A tryptophan, with its broad double ring, sits in a loop of the DUF1942 domain-containing protein from Gordonia paraffinivorans. The surrounding patch of loops, strands and helix is the site considered here, and the binder is a nanobody, a single antibody domain with three recognition loops, CDR1 to CDR3.

The target sequence, which may be one domain of the protein: MATAKAASDPVYVNYEGDWAGYVTLNGASLNSREMTVDVTIQATKGRIPVNPLYFIAKAPDGTTYEYSWTGDSTLHSGELPAGQKTRGTVVLDVAGGPEPNQVIYEGPLGEQLASWTIRWKKAAPKTTPERSAPFGSTGS

The starting nanobody: EVQLVESGGGVVQPGGSLRLSCVASRIGYLLLAVAWYRQTPGNQRDWLATILRYGSTNYADSVKGRFTVSRDNAKNTVYLQMNSLRPEDTALYYCRDFEYDYWGQGTLVTVSS

In silico complex, binder last:
């Protein structure tokens, strides 16, 4: 299991003047089957059509990962009017594929609106029990 | 005010095949994520299969190996290929667009000798 720490800066997005706001990638986690991204979306103009399906991930070889139908995503779909914000998770199905390193937020026509490069921090390896060094003979 | 339109339903004998199609009624409306459902009288709609924009698929256990969902993005069309049909597959089949939760009116499939 790997994690990425929260991004520090929101990304401005503007969809053809119809709506605009900021998207923050708060953090992500990865295991062999699922990638979970935690996002905040804040609308500043119009109404943002929020949908977890607008988030994808990619691996360096171009493999694209999409929303997990069976995952427990918490980002709720709906329209987000200016002045409001929402936060939730999007779970992506990465089973069987290479490690993703990019999250992309897309518009309804597949336009890339924002992207984040992910540097995973893997959990420390479980400590192997420390092998006792053979003690030098004492005192006998 | 987008409607989805299913087509390809009909009457077929057990063991037969049908290919259903799903399109949007409005030109320029791109299907992002589409699922197929079916409904028999007196029952809730049952989910069958889902396909996402980049081709990821998932299937209900009841249809795995017999049904295949696919898409042709140049035609903005989603298909459900149904093989090895059984009488219990008789139902009204719907496609559903998850972006804005649009449904079609359904296409009837009858599997009968």
């Amino acid at each position: 299991m790997a994690t990425a720490k929260a991004a520090s800066d929101p990304v401005y997005v503007n969809y053809e003047g119809d709506w605009a706001g900021y998207v923050t990638l708060n953090g992500a986690s990865l295991n062999s089957r699922e990638m979970t991204v935690d996002v905040t979306i804040q609308a500043t103009k119009g109404r943002i059509p929020v949908n977890p399906l607008y988030f994808i991930a990619k691996a360096p070889d171009g493999t694209t990962y999409e929303y997990s139908w069976t995952g427990d995503s918490t980002l709720h779909s709906g329209e987000l009017p200016a002045g409001q914000k929402t936060r939730g998770t999007v779970v992506l199905d990465v089973a069987g594929g290479p490690e993703p390193n990019q999250v992309i937020y897309e518009g309804p026509l597949g336009e890339q609106l924002a992207s984040w490069t992910i540097r995973w921090k893997k959990a420390a390896p479980k400590t192997t029990p420390e092998r006792s060094a053979p003690f030098g003979s004492t005192g006998s | 005010e987008v409607q989805l339109v299913e087509s390809g339903g009909g009457v077929v004998q057990p063991g037969g095949s049908l290919r259903l199609s799903c399109v949007a009624s409005r030109i320029g409306y791109l299907l992002l994520a589409v699922a197929w459902y079916r409904q028999t009288p007196g029952n809730q709609r049952d989910w069958l299969a889902t396909i996402l924009r980049y081709g990821s698929t998932n299937y209900a256990d009841s249809v795995k190996g017999r049904f295949t969902v696919s898409r042709d993005n140049a035609k903005n069309t989603v298909y459900l290929q149904m093989n090895s049909l059984r009488p219990e597959d008789t139902a009204l089949y719907y496609c559903r667009d998850f972006e804005y939760d649009y449904w079609g009116q359904g296409t009837l499939v009858t599997v009968s000798s």

Every structure and outcome here is computed, by comparing predicted interfaces, and none is measured. Residues are numbered sequentially along each chain, not by an antibody scheme. Each candidate is made from, and compared with, the best one so far, called the working design. At first this is the starting nanobody, which has no reliable predicted placement on the target.

The first candidate makes two replacements in CDR2, Arg53Gln and Ser56Asn, at positions whose contacts cannot yet be assigned. It scores below the working design. With a positive charge gone and two amides added, the placement remains uncertain, so there is no structural explanation to offer.

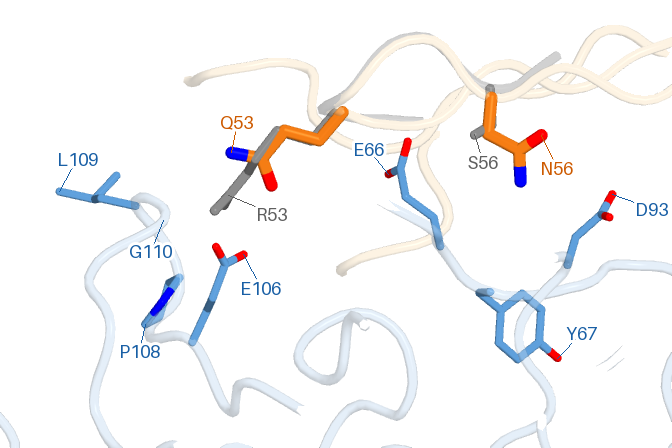
Arg53Gln and Ser56Asn, with old side chains in gray, new ones in orange, and target residues including Glu66, Tyr67 and Glu106 in blue. Dashes in these pictures mark polar contacts in a single prediction; the discussion ignores those that don't recur across predictions.

Leu52Glu puts a negative charge in place of a hydrophobic CDR2 side chain with no known partner. This candidate underperforms in silico. It too lacks a dependable pose, and Leu52 stays.

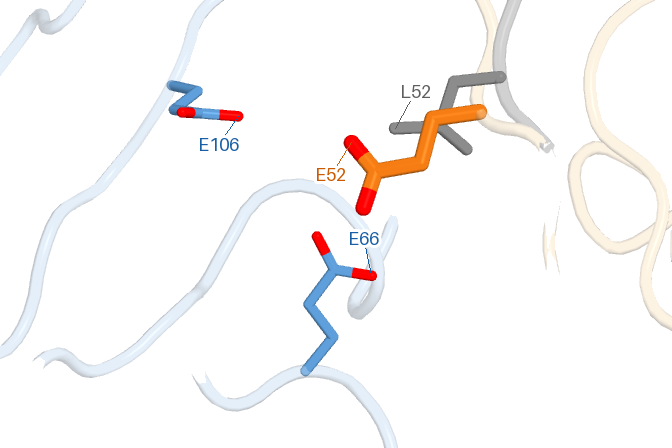
Leu52Glu near target Glu66 and Glu106, with the old binder laid onto the new pose.

The same exchange is tried in CDR1 as Leu32Glu, again with no contacts established for the leucine. The result scores below the working design. The position may prefer a nonpolar side chain, but the pose is too uncertain to show why.

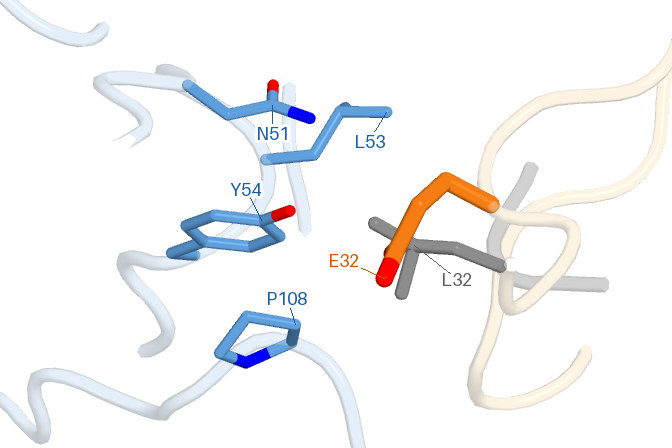
Leu32Glu with target Asn51, Leu53, Tyr54 and Pro108.

Arg53His and Ser56His bring imidazole rings to the two CDR2 positions tried earlier, whose partners are still undefined. The pair underperforms in silico. The nanobody remains unsettled on the target, and the two effects cannot be separated.

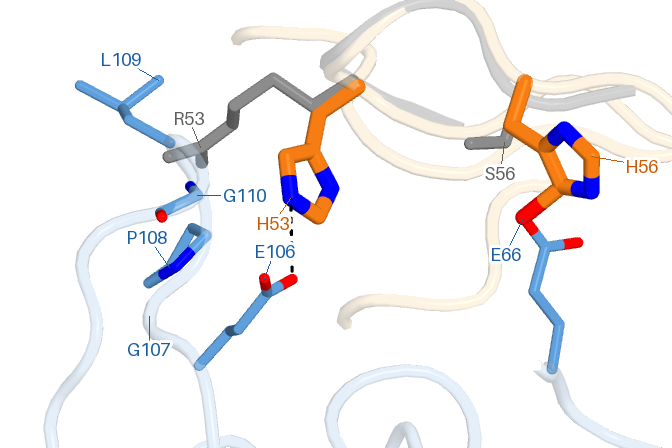
Arg53His and Ser56His near target Glu66, Glu106 and Pro108, with the old binder laid onto the new pose.

Leu32Ile returns to the unplaced CDR1 leucine and moves its branch point one carbon closer to the backbone. This candidate scores far above the working design and takes its place. A confident pose now appears, with binder Ile32 resting against Leu53 and Tyr54 in a target helix. Since leucine is about as hydrophobic, the likely cause is shape: isoleucine may fit this surface better or restrain the loop.

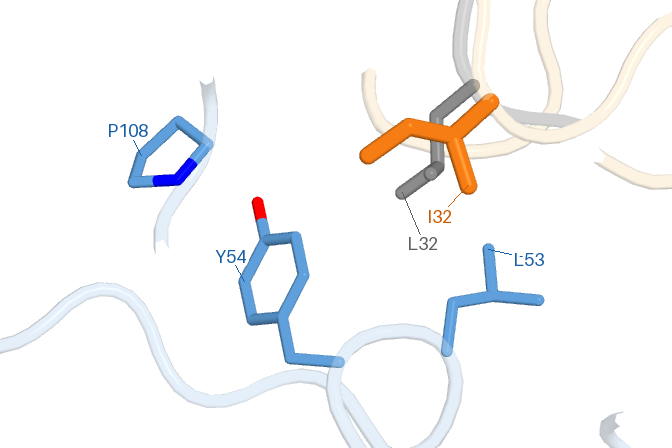
Leu32Ile with target Leu53, Tyr54 and Pro108.

The binder has a Tyr54 of its own, in CDR2, and Tyr54Val shrinks it. The tyrosine lies against target Ile56, Thr64, Glu66 and Glu106, hydrogen-bonding to Glu106 and, through its backbone, to Glu66. The candidate scores far below the working design. The pose is no longer reliable, probably because valine can neither span that surface nor supply a hydroxyl.

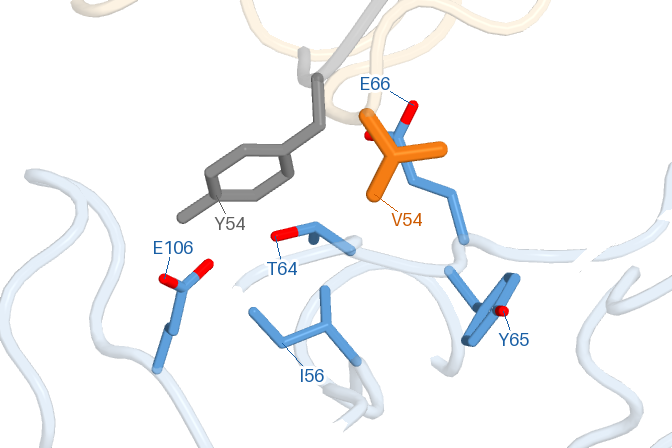
Binder Tyr54Val laid onto the earlier design's pose, among target Ile56, Thr64, Glu66 and Glu106.

Ile32Leu and Ala33Val alter neighbors in CDR1, where Ile32 touches target Leu53 and Tyr54 and Ala33 touches target Leu53. Together they underperform by a wide margin in silico. The confident placement disappears. Restoring the starting leucine could account for that by itself, so little can be concluded about valine.

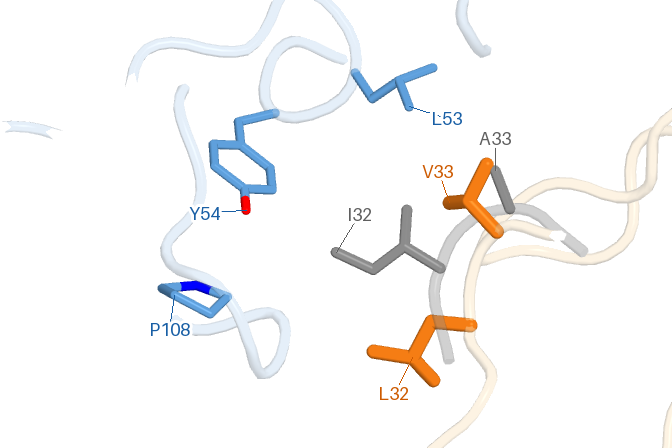
Ile32Leu and Ala33Val beside target Leu53, Tyr54 and Pro108.

In CDR3, Glu99Gln removes the charge from a side chain that leans on target Tyr54 and hydrogen-bonds to it. The candidate outperforms the working design in silico, and Gln99 is carried forward with Ile32. Glutamine keeps both interactions and adds a hydrogen bond from its backbone to target Asn51. A neutral amide is plausibly easier to bury against an aromatic ring than a carboxylate, which holds water tightly.

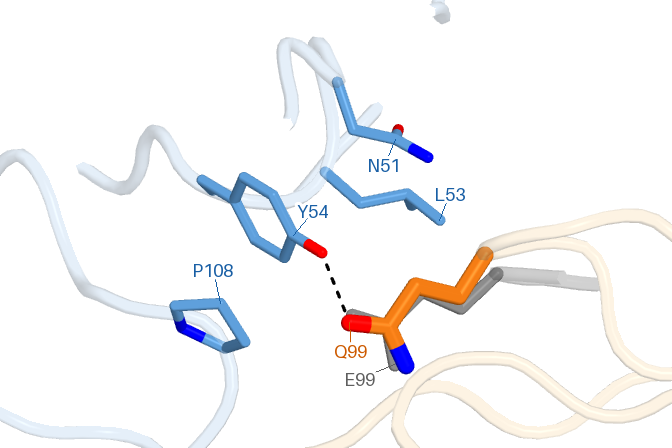
Glu99Gln with target Asn51, Leu53, Tyr54 and Pro108.

Gly28Tyr and Leu30Val change two CDR1 residues near target Leu109, which Gly28 grazes and Leu30 rests against. The combination scores below the working design. Tyr28 still only brushes that leucine, Val30 keeps the contact, and binder Arg53 gains a hydrogen bond to the backbone of target Pro108. The shorter valine may fit less well, though either replacement could be responsible.

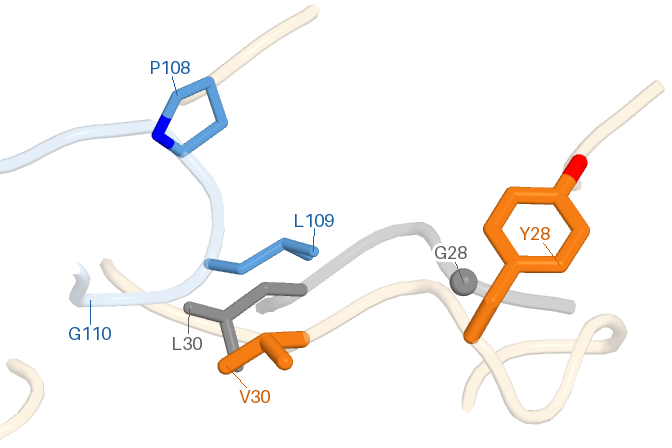
Gly28Tyr and Leu30Val near target Pro108, Leu109 and Gly110.

Leu30Ile changes only the branching of the residue that meets target Leu109. It underperforms in silico. Ile30 still reaches Leu109, and binder Arg53 gains hydrogen bonds to the backbone of target Pro108 and Leu109, so the contacts do not explain the decline. An exchange that helps at one position need not help two residues away.

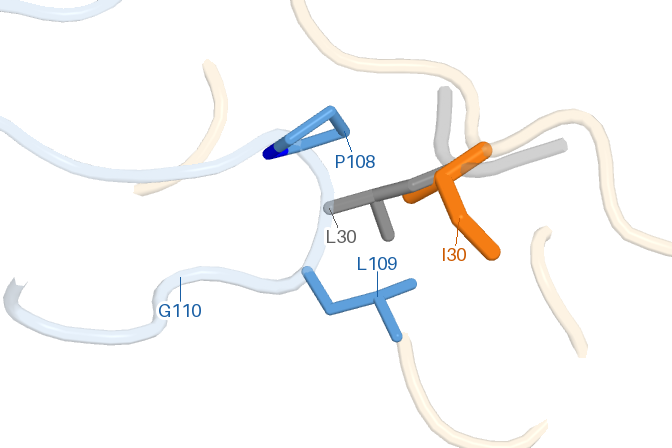
Leu30Ile with target Pro108, Leu109 and Gly110.

Gln99Arg puts a long, positive side chain where glutamine engages target Asn51 and Tyr54. The candidate scores far below the working design. Arginine turns instead to target Pro108, touching it and bonding to its backbone. CDR2 gains contacts, including a salt bridge from Arg53 to target Glu106, but binder Ile32 leaves target Tyr54, Ala33 leaves target Leu53, and Ser56 loses its bond to target Glu66. The arginine seems to disturb how the nanobody sits on the helix.

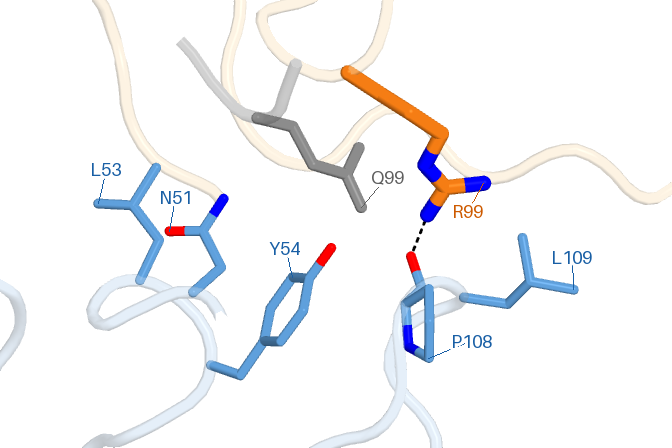
Gln99Arg with target Asn51, Tyr54, Pro108 and their neighbors.

Leu52Trp enlarges a CDR2 residue lying against target Glu66 and Tyr67, while Tyr100Ile replaces a CDR3 ring that skims target Pro49 and Tyr54. This pair underperforms in silico. Trp52 keeps the leucine's partners and reaches target Trp69, as does binder framework residue Trp47, while Ile100 has no lasting contact. The added bulk may crowd the site, but neither replacement is tested alone.

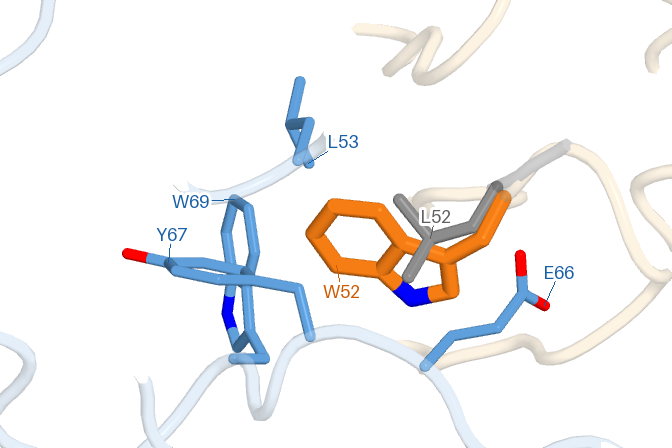
Leu52Trp with target Leu53, Glu66, Tyr67 and Trp69.

Leu30Pro alters the residue beside target Leu109, and Tyr54Phe removes the hydroxyl from the binder tyrosine that bonds to target Glu106. The result falls far below the working design. Pro30 still meets Leu109, but Phe54 loses Glu106 while keeping its other partners. Binder Arg53 forms a salt bridge with that glutamate, Ile32 parts from target Tyr54, and Ser56 loses its bond to target Glu66. The missing hydroxyl, proline's constraint on the backbone, or both could be the cause.

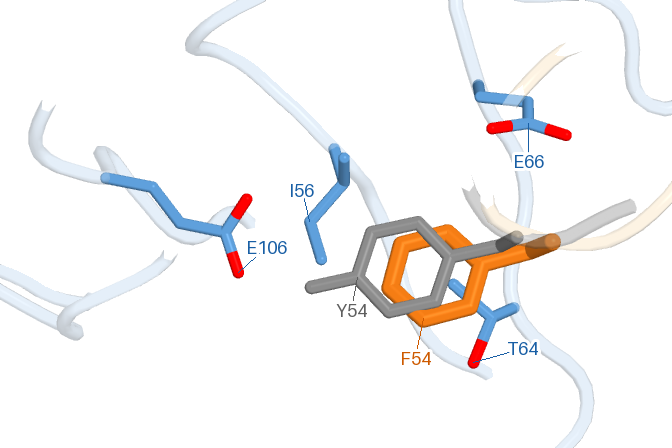
Binder Tyr54Phe among target Ile56, Thr64, Glu66 and Glu106.

Gly55Met adds a side chain to a CDR2 residue whose backbone hydrogen-bonds to target Glu66. It scores about level with the working design and is not kept. Methionine only grazes Glu66, and a new salt bridge between binder Arg53 and target Glu106 may offset the lost bond.

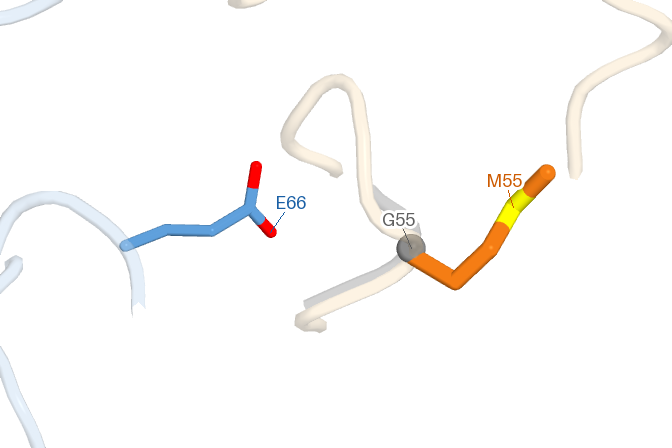
Gly55Met beside target Glu66.

Leu30Tyr offers target Leu109 an aromatic ring in place of its aliphatic partner. The candidate scores below the working design. Tyrosine maintains the contact, so the cause is not evident, though this result and that of isoleucine suggest a preference for leucine's shape.

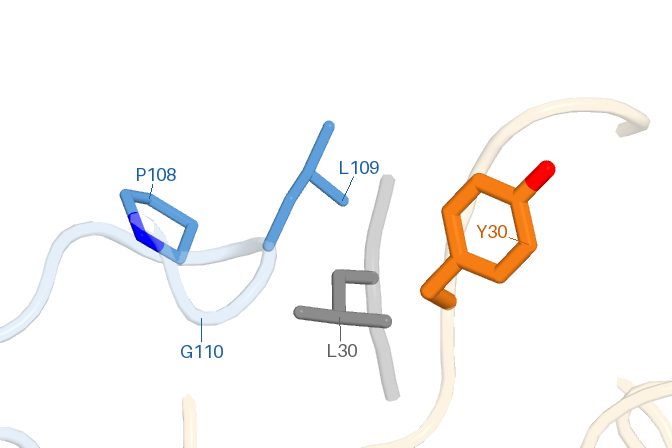
Leu30Tyr with target Pro108, Leu109 and Gly110.

Gln99Val puts a small nonpolar residue in place of the glutamine that bonds to target Asn51 and Tyr54. Performance in silico is essentially unchanged, and Gln99 stays. Valine makes only glancing contact with target Asn51, Leu53 and Tyr54. Binder Leu52 takes over from Ala33 against target Leu53, and Ser56 loses its bond to target Glu66. Since valine matches glutamine while glutamate and arginine trail it, neutrality may matter more here than hydrogen bonding.

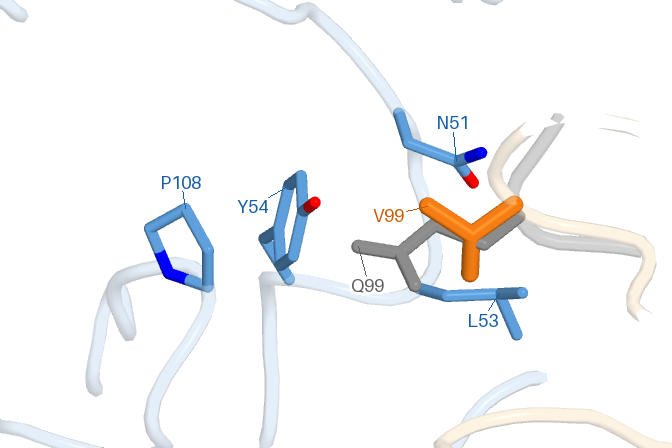
Gln99Val with target Asn51, Leu53, Tyr54 and Pro108.

Leu52Gly removes the side chain lying against target Glu66 and Tyr67, and Tyr100Gln replaces the ring that brushes target Pro49 and Tyr54. The candidate outperforms the working design in silico, and both replacements are kept. Gly52 scarcely meets target Glu66 and Trp69, and Gln100 has no persistent partner. Target Trp69 now touches binder Ala33 and hydrogen-bonds with Ser56, while binder Phe98 leaves it and bonds through its backbone to target Asn51. Glycine may make room for the tryptophan, although the gain can be credited only to the pair.

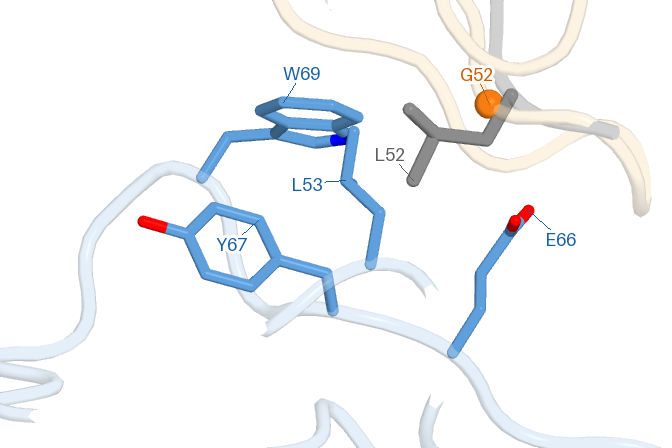
Leu52Gly with target Leu53, Glu66, Tyr67 and Trp69.

This candidate is the best overall. Carrying Leu32Ile, Leu52Gly, Glu99Gln and Tyr100Gln, it scores far above the start and has a confidently predicted interface.

Its sequence: EVQLVESGGGVVQPGGSLRLSCVASRIGYLLIAVAWYRQTPGNQRDWLATIGRYGSTNYADSVKGRFTVSRDNAKNTVYLQMNSLRPEDTALYYCRDFQQDYWGQGTLVTVSS

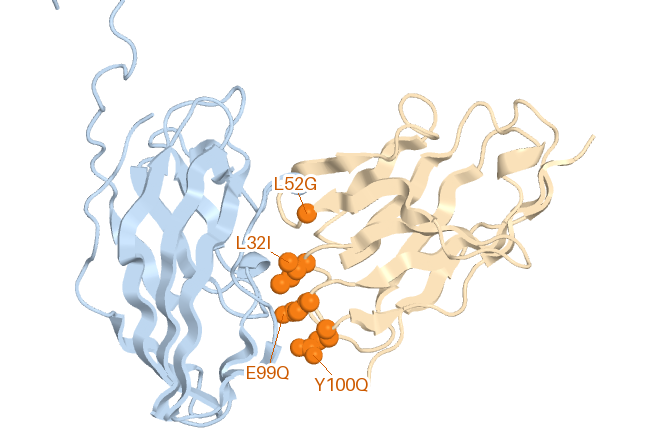
The final complex, with the target in pale blue, the binder in pale orange, and side chains that differ from the start as orange spheres.

The predictions favor a binder that holds target Glu66 through the CDR2 backbone, from Arg53 to Ser56, and sets a tyrosine at position 54 against target Ile56 and Thr64, with a hydrogen bond to Glu106. The target helix is best met by isoleucine at binder position 32, supported by Ala33, and by an uncharged residue at 99. Leucine is the best of the residues tried at binder position 30, opposite target Leu109. Target Trp69 nestles among binder Ala33, Thr50, Ser56 and Asn58, an arrangement seen with glycine at 52 and glutamine at 100 together.

On the binder, the predictions argue against charge at 99, leucine or glutamate at 32, glutamate and perhaps bulk at 52, and giving up the tyrosine at 54. They also caution against pursuing extra hydrogen bonds or salt bridges for their own sake, since the candidates that add them through Arg53 score no higher than the working design.